How does a small protein grip a surface crowded with negative charge? The site on this target, the PsbP protein from Flavobacteriaceae, is mostly strands and loops studded with aspartate and glutamate, with a few hydrophobic side chains among them. A binder has to make up for the water it strips from those carboxylates. The starting design is a helical minibinder of 93 residues that meets the site with its first two helices.

The target sequence is: MKKTIIGIIIIFLSGLKLFSQNTYTVDKFNISFETTEKLEFSLVETENVASFENDNVAVDIEIIPIEQESKKFRKNLKKGAKEIAKDFGLKKIKDGGKLLKVDNGYYVKGLDFDEGTKYPVIIIAALNYDKGIAYEISIDCYNLNETESNRIINSIKLVK

The binder starts as: DPKRRERIRRLLKSALKKILRLQQALEEAEADGASDAVIDYLRNQLGLNKAYFAANRDVFADFLKDHEDSIFAGPEDAELRAVLDDLIEEFGN

Structure prediction before any mutation:
């Protein structure tokens, strides 16, 4: 009885991290995401790029006018995300899926290298027809597990 | 930090590629006699990508001090080196 209760408490305490979220909103880009990670701005935010990071993860968001994106990109976001990942030199690129909270969004997962150590990089392609914005987003998962990185992906949403 | 260095390499190379593509698109548009609106749009987009480099030049310069060759791995990257050299002349000292 006591060992079972202790096991349940350990699992529950491990789960508390998953419910404590910080929201990061880029108002000028009409987009937000959430994570348990405490992030700071990584690089100087410009008119078209915003960057967030800590020791465990980095999130880079670029916007492009939707009319500038190719017909192939708008027509097939999966292929668009794969092409971005390939252009970045990522390896072992795999399909991810549609974004949960964005009607026109898709992500893929790839690997990049850090002095012989592989780490996951997620590439996201998304569209905001209301604002005329296309998004190219990368998530560098230096020290995140798949559950933690999937939470970030599933939190991405468009904001007014 | 080696992980941040790899990310910085990728961001810088991507910026150089975008500047190169926009320069080529602008040259083609001017040669084809494109409208003032198209040319102004391409110039504005080129300016945004150059502004990204300029805004983060200290980070990129620190990276380039010891790691410049990691961006230009092959002969196909020769045009990217020319873009970088022009940006350093424009925004560096």
């Amino acid at each position: 009885m006591k060992k079972t209760i202790i096991g349940i408490i350990i699992i529950f305490l491990s789960g508390l991290k998953l419910f404590s979220q910080n929201t990061y909103t880029v108002d000028k880009f009409n987009i937000s995401f959430e994570t348990t990670e405490k992030l700071e701005f990584s690089l100087v935010e410009t008119e078209n790029v915003a960057s967030f990071e800590n020791d465990n993860v980095a999130v880079d968001i670029e916007i492009i006018p939707i009319e500038q994106e190719s017909k192939k990109f708008r027509k097939n976001l999966k292929k668009g995300a794969k092409e971005i990942a390939k252009d970045f030199g990522l390896k072992k690129i795999k399909d991810g899926g549609k974004l949960l909270k964005v009607d026109n969004g898709y992500y893929v997962k790839g690997l990049d290298f850090d002095e012989g150590t592989k780490y996951p990089v997620i590439i996201i392609a998304a569209l905001n027809y209301d604002k005329g914005i296309a998004y190219e987003i990368s998530i560098d998962c230096y020290n995140l597990n798949e559950t933690e990185s999937n939470r970030i992906i599933n939190s991405i949403k468009l904001v007014k | 930090d080696p992980k941040r260095r790899e990310r910085i390499r990728r961001l810088l190379k991507s910026a150089l590629k975008k500047i190169l593509r926009l320069q080529q698109a602008l040259e083609e548009a001017e040669a084809d006699g494109a409208s003032d609106a198209v040319i102004d749009y391409l110039r504005n987009q080129l300016g945004l990508n150059k502004a990204y480099f300029a805004a983060n030049r200290d980070v990129f310069a620190d990276f380039l001090k010891d790691h410049e060759d990691s961006i230009f791995a092959g002969p196909e990257d020769a045009e990217l080196r020319a873009v970088l050299d022009d940006l350093i002349e424009e925004f560096g000292n």

Every structure and every verdict on binding here comes from computation, not from experiment. Each round alters the running best, initially the starting design, and is judged against it.

Is the Arg7→Thr variant likely to gain or lose affinity? It is predicted to lose a great deal. Arg7, on the binder's first helix, forms salt bridges with the target's Glu53 and Asp60, hydrogen-bonds to Ser42 and rests against Ala58 and Asp140. With threonine, no reliable binding arrangement emerges. A short, neutral side chain presumably cannot reach across this acidic cluster or offset its charge.

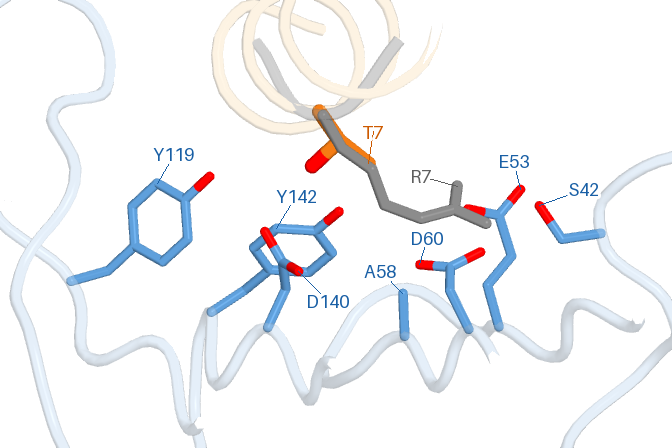
Arg7→Thr laid onto the earlier pose near the target's Ser42, Glu53, Asp60 and Asp140, with the old side chain gray, the new one orange and target residues blue. Throughout, dashed lines are the polar contacts of just the one model drawn; a bond that most other predictions lack is treated as absent in the text.

Do Arg10→Lys, Lys18→Ala and Tyr41→Phe together compromise binding? Yes, severely, by prediction. In the running best, Arg10 pairs with the target's Asp112 and Asp140, Lys18 pairs with Glu62 and Glu136, and Tyr41, on the second helix, hydrogen-bonds to Gln68. The swaps remove a broad guanidinium group, a positive charge and a hydroxyl, respectively. The variant cannot be placed on the target with confidence, and any of these losses could be responsible.

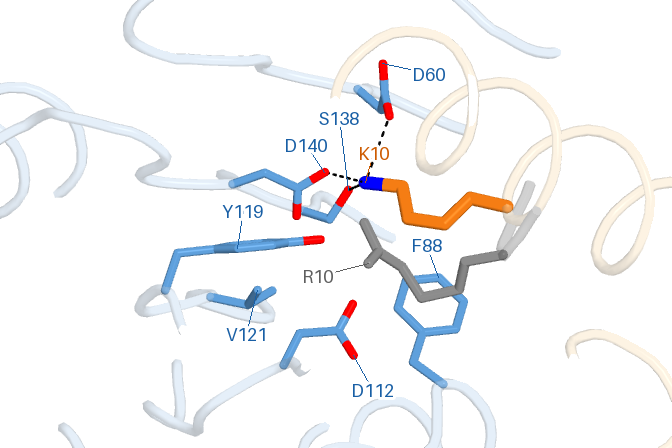
Arg10→Lys, shown with the target's Phe88, Asp112 and Asp140.

Would Arg7→Tyr with Lys17→Tyr be a step backward? Yes, modelled binding worsens sharply. Besides Arg7's network, the binder gives up Lys17, which holds the target's Asp87 by both side chain and backbone. Tyrosine can donate a hydrogen bond but brings no positive charge, a likely handicap in both places. The complex is too uncertain to show what the rings would touch.

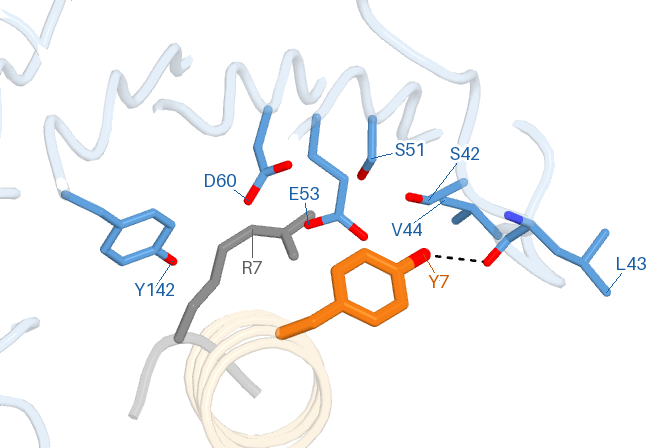
Arg7→Tyr, shown with the target's Ser42, Glu53 and Asp60.

Is binding gained or reduced with Asn49→Tyr? Gained, the prediction says. Asn49, on the binder's second helix, only grazes the target's Asn48 and Glu62, whereas tyrosine lies against Glu62 and hydrogen-bonds to it. The extra reach seems to turn a near miss into a useful contact. Elsewhere, the binder's Glu6 settles against the target's Asp114, and its Arg4 eases away from Glu53 while keeping the salt bridge. Tyr49 is carried forward.

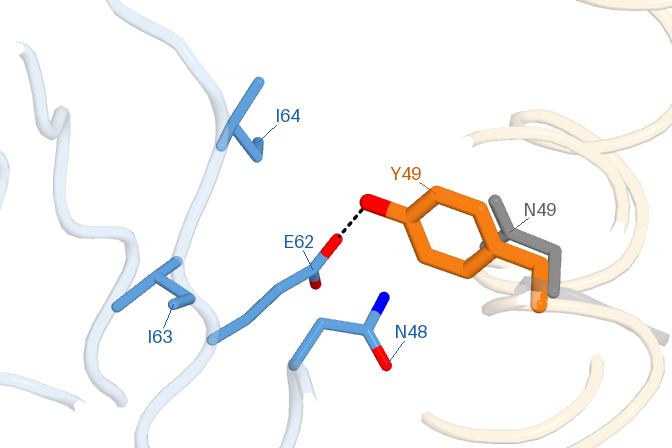
Asn49→Tyr, shown with the target's Asn48, Glu62 and Ile64.

Which way is affinity likely to move with Leu48→Val and Asn56→Asp? It is expected to fall steeply. On the second helix, Leu48 leans on the target's Glu47 and Asn48, while Asn56 touches Leu43 and hydrogen-bonds to the backbone of Val44. Valine makes no lasting contact, and aspartate bonds to the target's Thr46 instead. The whole binder shifts, and its Lys3 loses a hydrogen bond to the backbone of the target's Tyr142. Lost packing, a lost amide and added negative charge may all contribute.

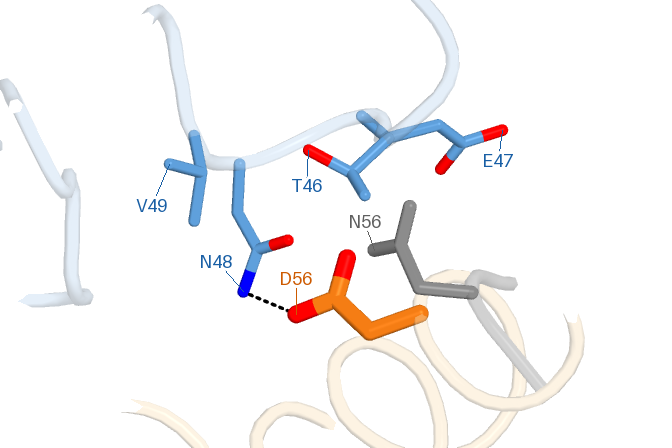
Asn56→Asp, with the old binder laid onto the new pose, near the target's Thr46, Glu47 and Asn48.

Does binding suffer with Arg5→Lys, Ile8→Val and Ser14→Ala? Yes, the computed loss is large. Arg5's salt bridge with the target's Glu115 fades to a slight touch, Ile8's faint contact with Leu43 disappears, and Ala14 only brushes the Phe88 that serine rested against. Each swap trims a side chain on the first helix. Small losses may add up, though these contacts hardly explain so big a drop.

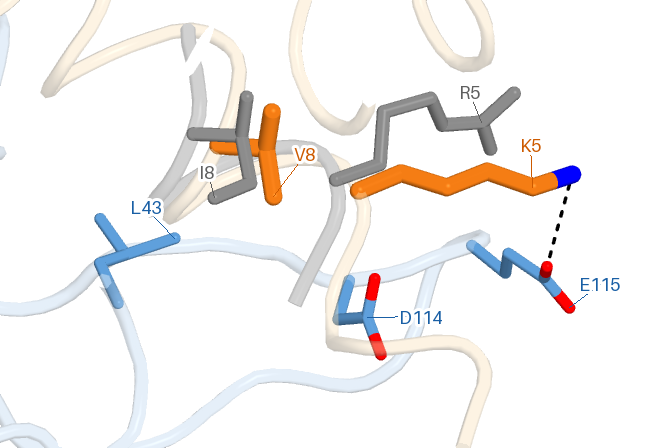
Arg5→Lys and Ile8→Val, shown with the target's Leu43, Asp114 and Glu115.

Would Asn56→Leu set the binder back? Yes, a long way, in the model. Leucine still touches the target's Leu43 but loses Val44, including the backbone hydrogen bond, and the binder's Tyr52 slides from the target's Thr46 to Val44. Aspartate at this position also lost that bond. Both results suggest that asparagine's amide matters here, even among hydrophobic neighbors.

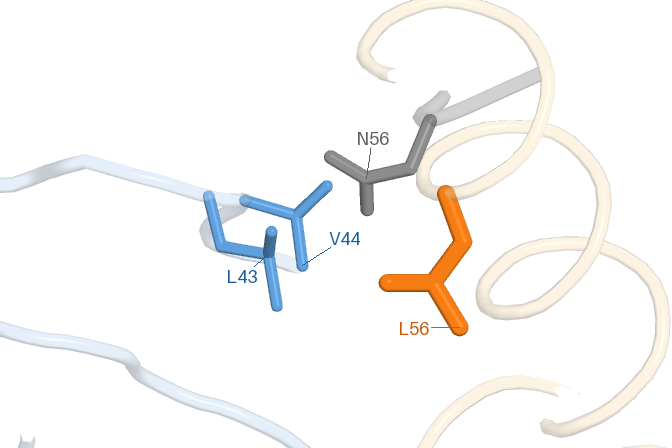
Asn56→Leu, shown with the target's Leu43 and Val44.

Do Arg4→Glu, Arg7→Tyr and Arg10→Ala raise or lower binding? They are predicted to lower it drastically, and no dependable complex forms. Arg4 had paired with the target's Glu53 and Asp55, Arg7 with Glu53 and Asp60, and Arg10 with Asp112 and Asp140. A positive stripe along the first helix becomes neutral or negative, which probably leaves little to attract this surface. The swaps' separate shares are unknown.

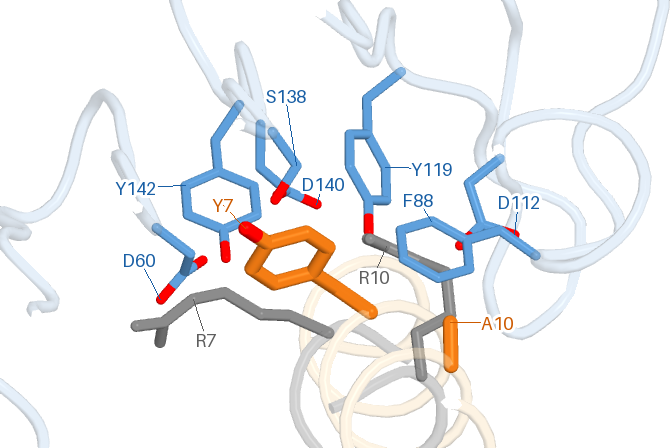
Arg7→Tyr and Arg10→Ala laid onto the earlier pose, near the target's Asp60, Phe88, Asp112 and Asp140.

Is affinity likely to rise or fall with Arg10→His and Leu11→Arg? A large fall is predicted. Histidine stays against the target's Phe88 and hydrogen-bonds to its backbone, but the salt bridges to Asp112 and Asp140 are gone. Arg11 keeps leucine's contact with the target's Asp60, touches Leu43 and pairs with Glu62, while the binder's Arg7 draws away from Asp140. Moving a positive charge one residue along preserves the net charge, yet the new contacts apparently do not make up for the old.

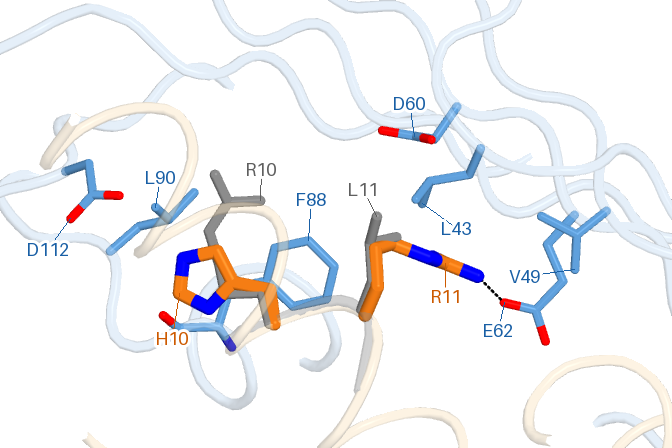
Arg10→His and Leu11→Arg, shown with the target's Asp60, Glu62, Phe88 and Asp112.

Is binding compromised by Glu6→Gln and Ser14→His? No, it is predicted to strengthen. Glu6 sat uncomfortably near the target's Asp112 and Asp114. Neutral glutamine hydrogen-bonds to the backbone of Asp112 and nestles against both aspartates, Thr117 and Tyr119. His14 keeps serine's contact with the target's Phe88 and also reaches Glu62 with a hydrogen bond, and the binder's Lys3 gains a bond to the target's Asn143. Less repulsion and longer reach are both plausible causes, and both swaps join the running best.

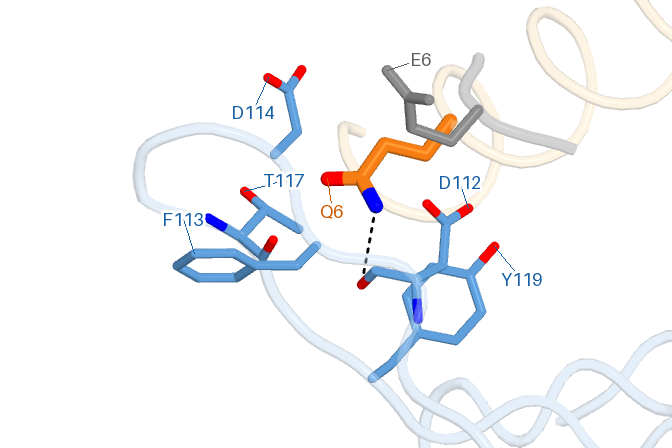
Glu6→Gln, shown with the target's Asp112, Asp114, Thr117 and Tyr119.

Would Arg9→Gly, Glu28→Ala and Val38→Arg be a step backward? No, they are modelled as a step forward. Gly9 gives up a salt bridge with the target's Asp114, and the binder's position 28 stays clear of the target before and after. On the second helix, Arg38 forms a salt bridge with the target's Glu67, which valine did not reach, and nearby Tyr41 trades packing on Gln68 for a hydrogen bond to the backbone of Pro65. The new pairing is a tempting explanation, but it is not tested alone. All three swaps are kept.

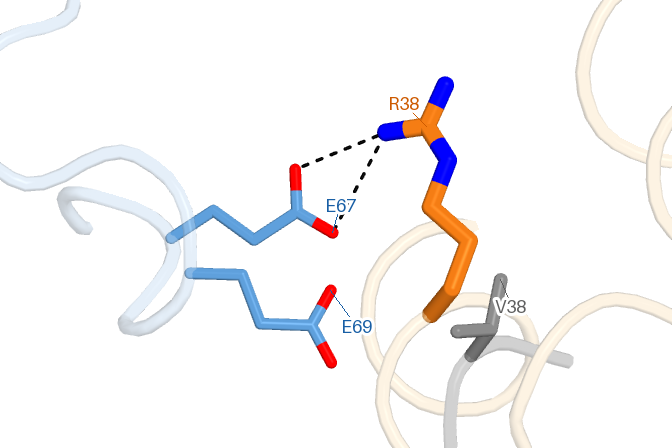
Val38→Arg, shown with the target's Glu67 and Glu69.

Is binding gained or reduced with Lys3→Ala, Glu27→Ala and Leu48→Asn? Reduced, according to the prediction. Lys3, near the start of the first helix, lies against the target's Thr117, Tyr119 and Tyr142 and hydrogen-bonds to Asn143 and the backbone of Tyr142. Alanine keeps none of this. The binder's position 27 makes no lasting contact either way, and its new Asn48 exchanges the target's Glu47 for a hydrogen bond to Glu62. The binder docks differently, perhaps because it loses the lysine's hold, though the other swaps may contribute.

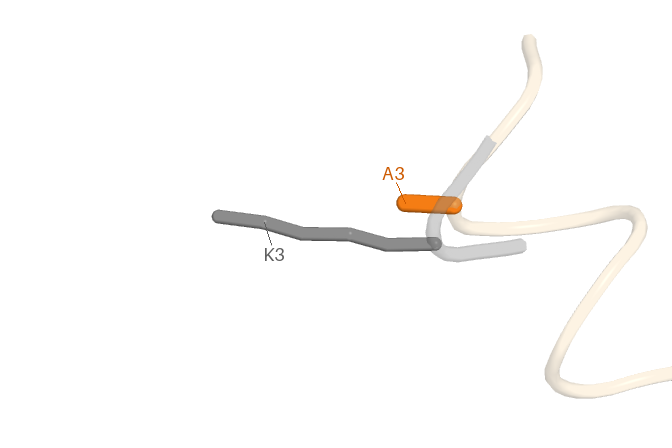
Lys3→Ala, with the old binder laid onto the new pose and no target residues drawn.

Are Ile19→Thr, Arg21→Phe and Glu89→Ala likely to add or cost affinity? Likely neither, as predicted affinity holds about level. The binder's positions 19 and 89 lie away from the interface. Phe21 drops arginine's salt bridge with the target's Asp87, and the binder's Lys18 loses its pairing with Glu62. These links may be dispensable because Lys17 still attends to Asp87, and His14 and Tyr49 to Glu62. The running best stays as it is.

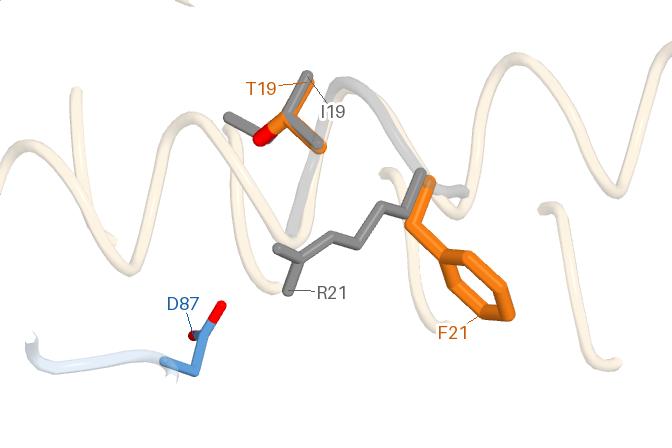
Arg21→Phe and Ile19→Thr, shown with the target's Asp87.

Do Arg7→Met, Ser35→Glu and Arg38→Tyr undermine binding? Yes, heavily, in the calculation, which finds no convincing placement. Methionine has much of Arg7's length but no charge for the target's Glu53 and Asp60. Tyrosine cannot replace Arg38's salt bridge with Glu67, and the loop residue Ser35, which hydrogen-bonded to the target's Glu69, now shares that residue's charge. Each swap makes the binder more negative, a likely liability here.

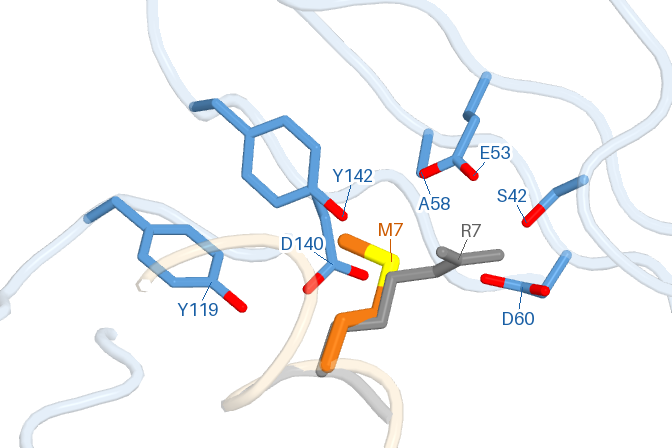
Arg7→Met laid onto the earlier pose, near the target's Ser42, Glu53, Asp60 and Asp140.

Would Arg10→His on its own be a setback? Yes, predicted binding is much worse. Arg10 pairs with the target's Asp112 and Asp140, lies against Phe88 and by now hydrogen-bonds to Tyr119. With histidine the binder adopts another pose, in which this residue merely skims the target's Glu53. Shorter and mostly uncharged, histidine seems unable to tie the aspartates together, and this time the loss traces to position 10 alone.

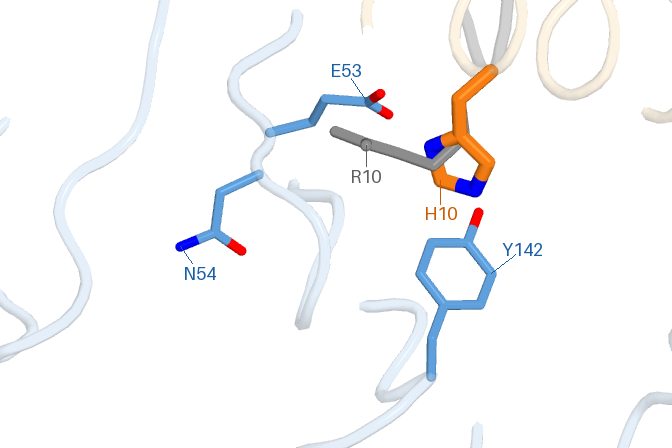
Arg10→His, with the old binder laid onto the new pose, near the target's Glu53, Asn54 and Tyr142.

Is binding gained or reduced with Lys17→Arg? Neither, as it is computed to stay about the same. Arginine keeps the hydrogen bond to the backbone of the target's Asp87 and rests against that residue in place of lysine's salt bridge. Meanwhile the binder's Arg4 gains a contact with the target's Tyr142. Either long, positive side chain appears to serve, and Lys17 stays.

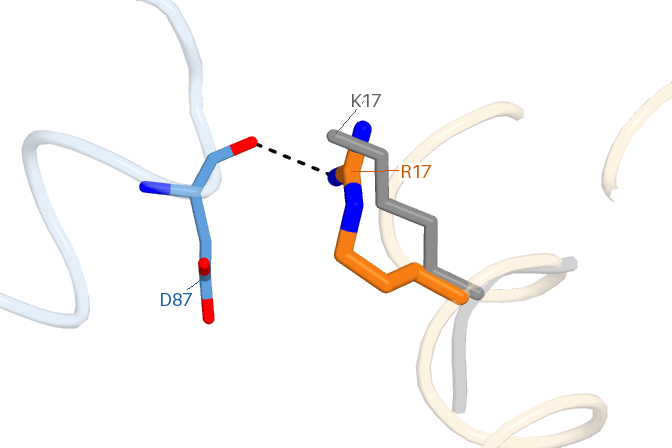
Lys17→Arg, shown with the target's Asp87.

The best design overall is the one from round eleven, carrying Glu6→Gln, Arg9→Gly, Ser14→His, Glu28→Ala, Val38→Arg and Asn49→Tyr. It is predicted to bind far better than the starting design, with a confidently modelled interface.

Its sequence is: DPKRRQRIGRLLKHALKKILRLQQALEAAEADGASDARIDYLRNQLGLYKAYFAANRDVFADFLKDHEDSIFAGPEDAELRAVLDDLIEEFGN

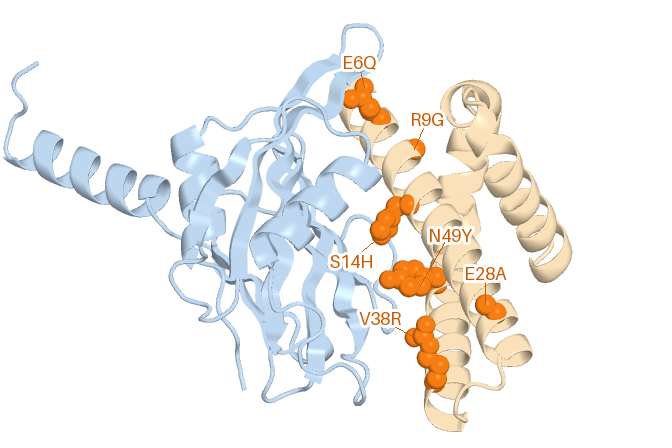
The whole final complex, with the target pale blue, the binder pale orange and the side chains that differ from the start as orange spheres.

So what does this target want from a binder? The predictions favor arginine at positions 7 and 10 of the first helix, facing the target's Glu53, Asp60, Asp112 and Asp140, and a single swap at either position is enough for a large predicted loss. On the second helix they favor the amide of Asn56 against the backbone of the target's Val44, and the long reach of Tyr49 toward Glu62.

With less certainty, since these positions change only alongside others, the predictions favor Lys3 by the target's Tyr142, neutral Gln6 by Asp112, His14 between Glu62 and Phe88, and Arg38 opposite Glu67. The binder's Leu48, Tyr52, Ala55 and Val59 supply packing along the target's stretch from Leu43 to Val49. Position 17 accepts lysine or arginine, and the outlying salt bridges from positions 9 and 21 look expendable.

The predictions argue against shortening or neutralizing the central arginines, placing carboxylates opposite the target's own, and trading the hydrogen bond at position 56 for hydrophobic bulk. Positive charge suits this site, but it appears to count most where it can reach the right carboxylates.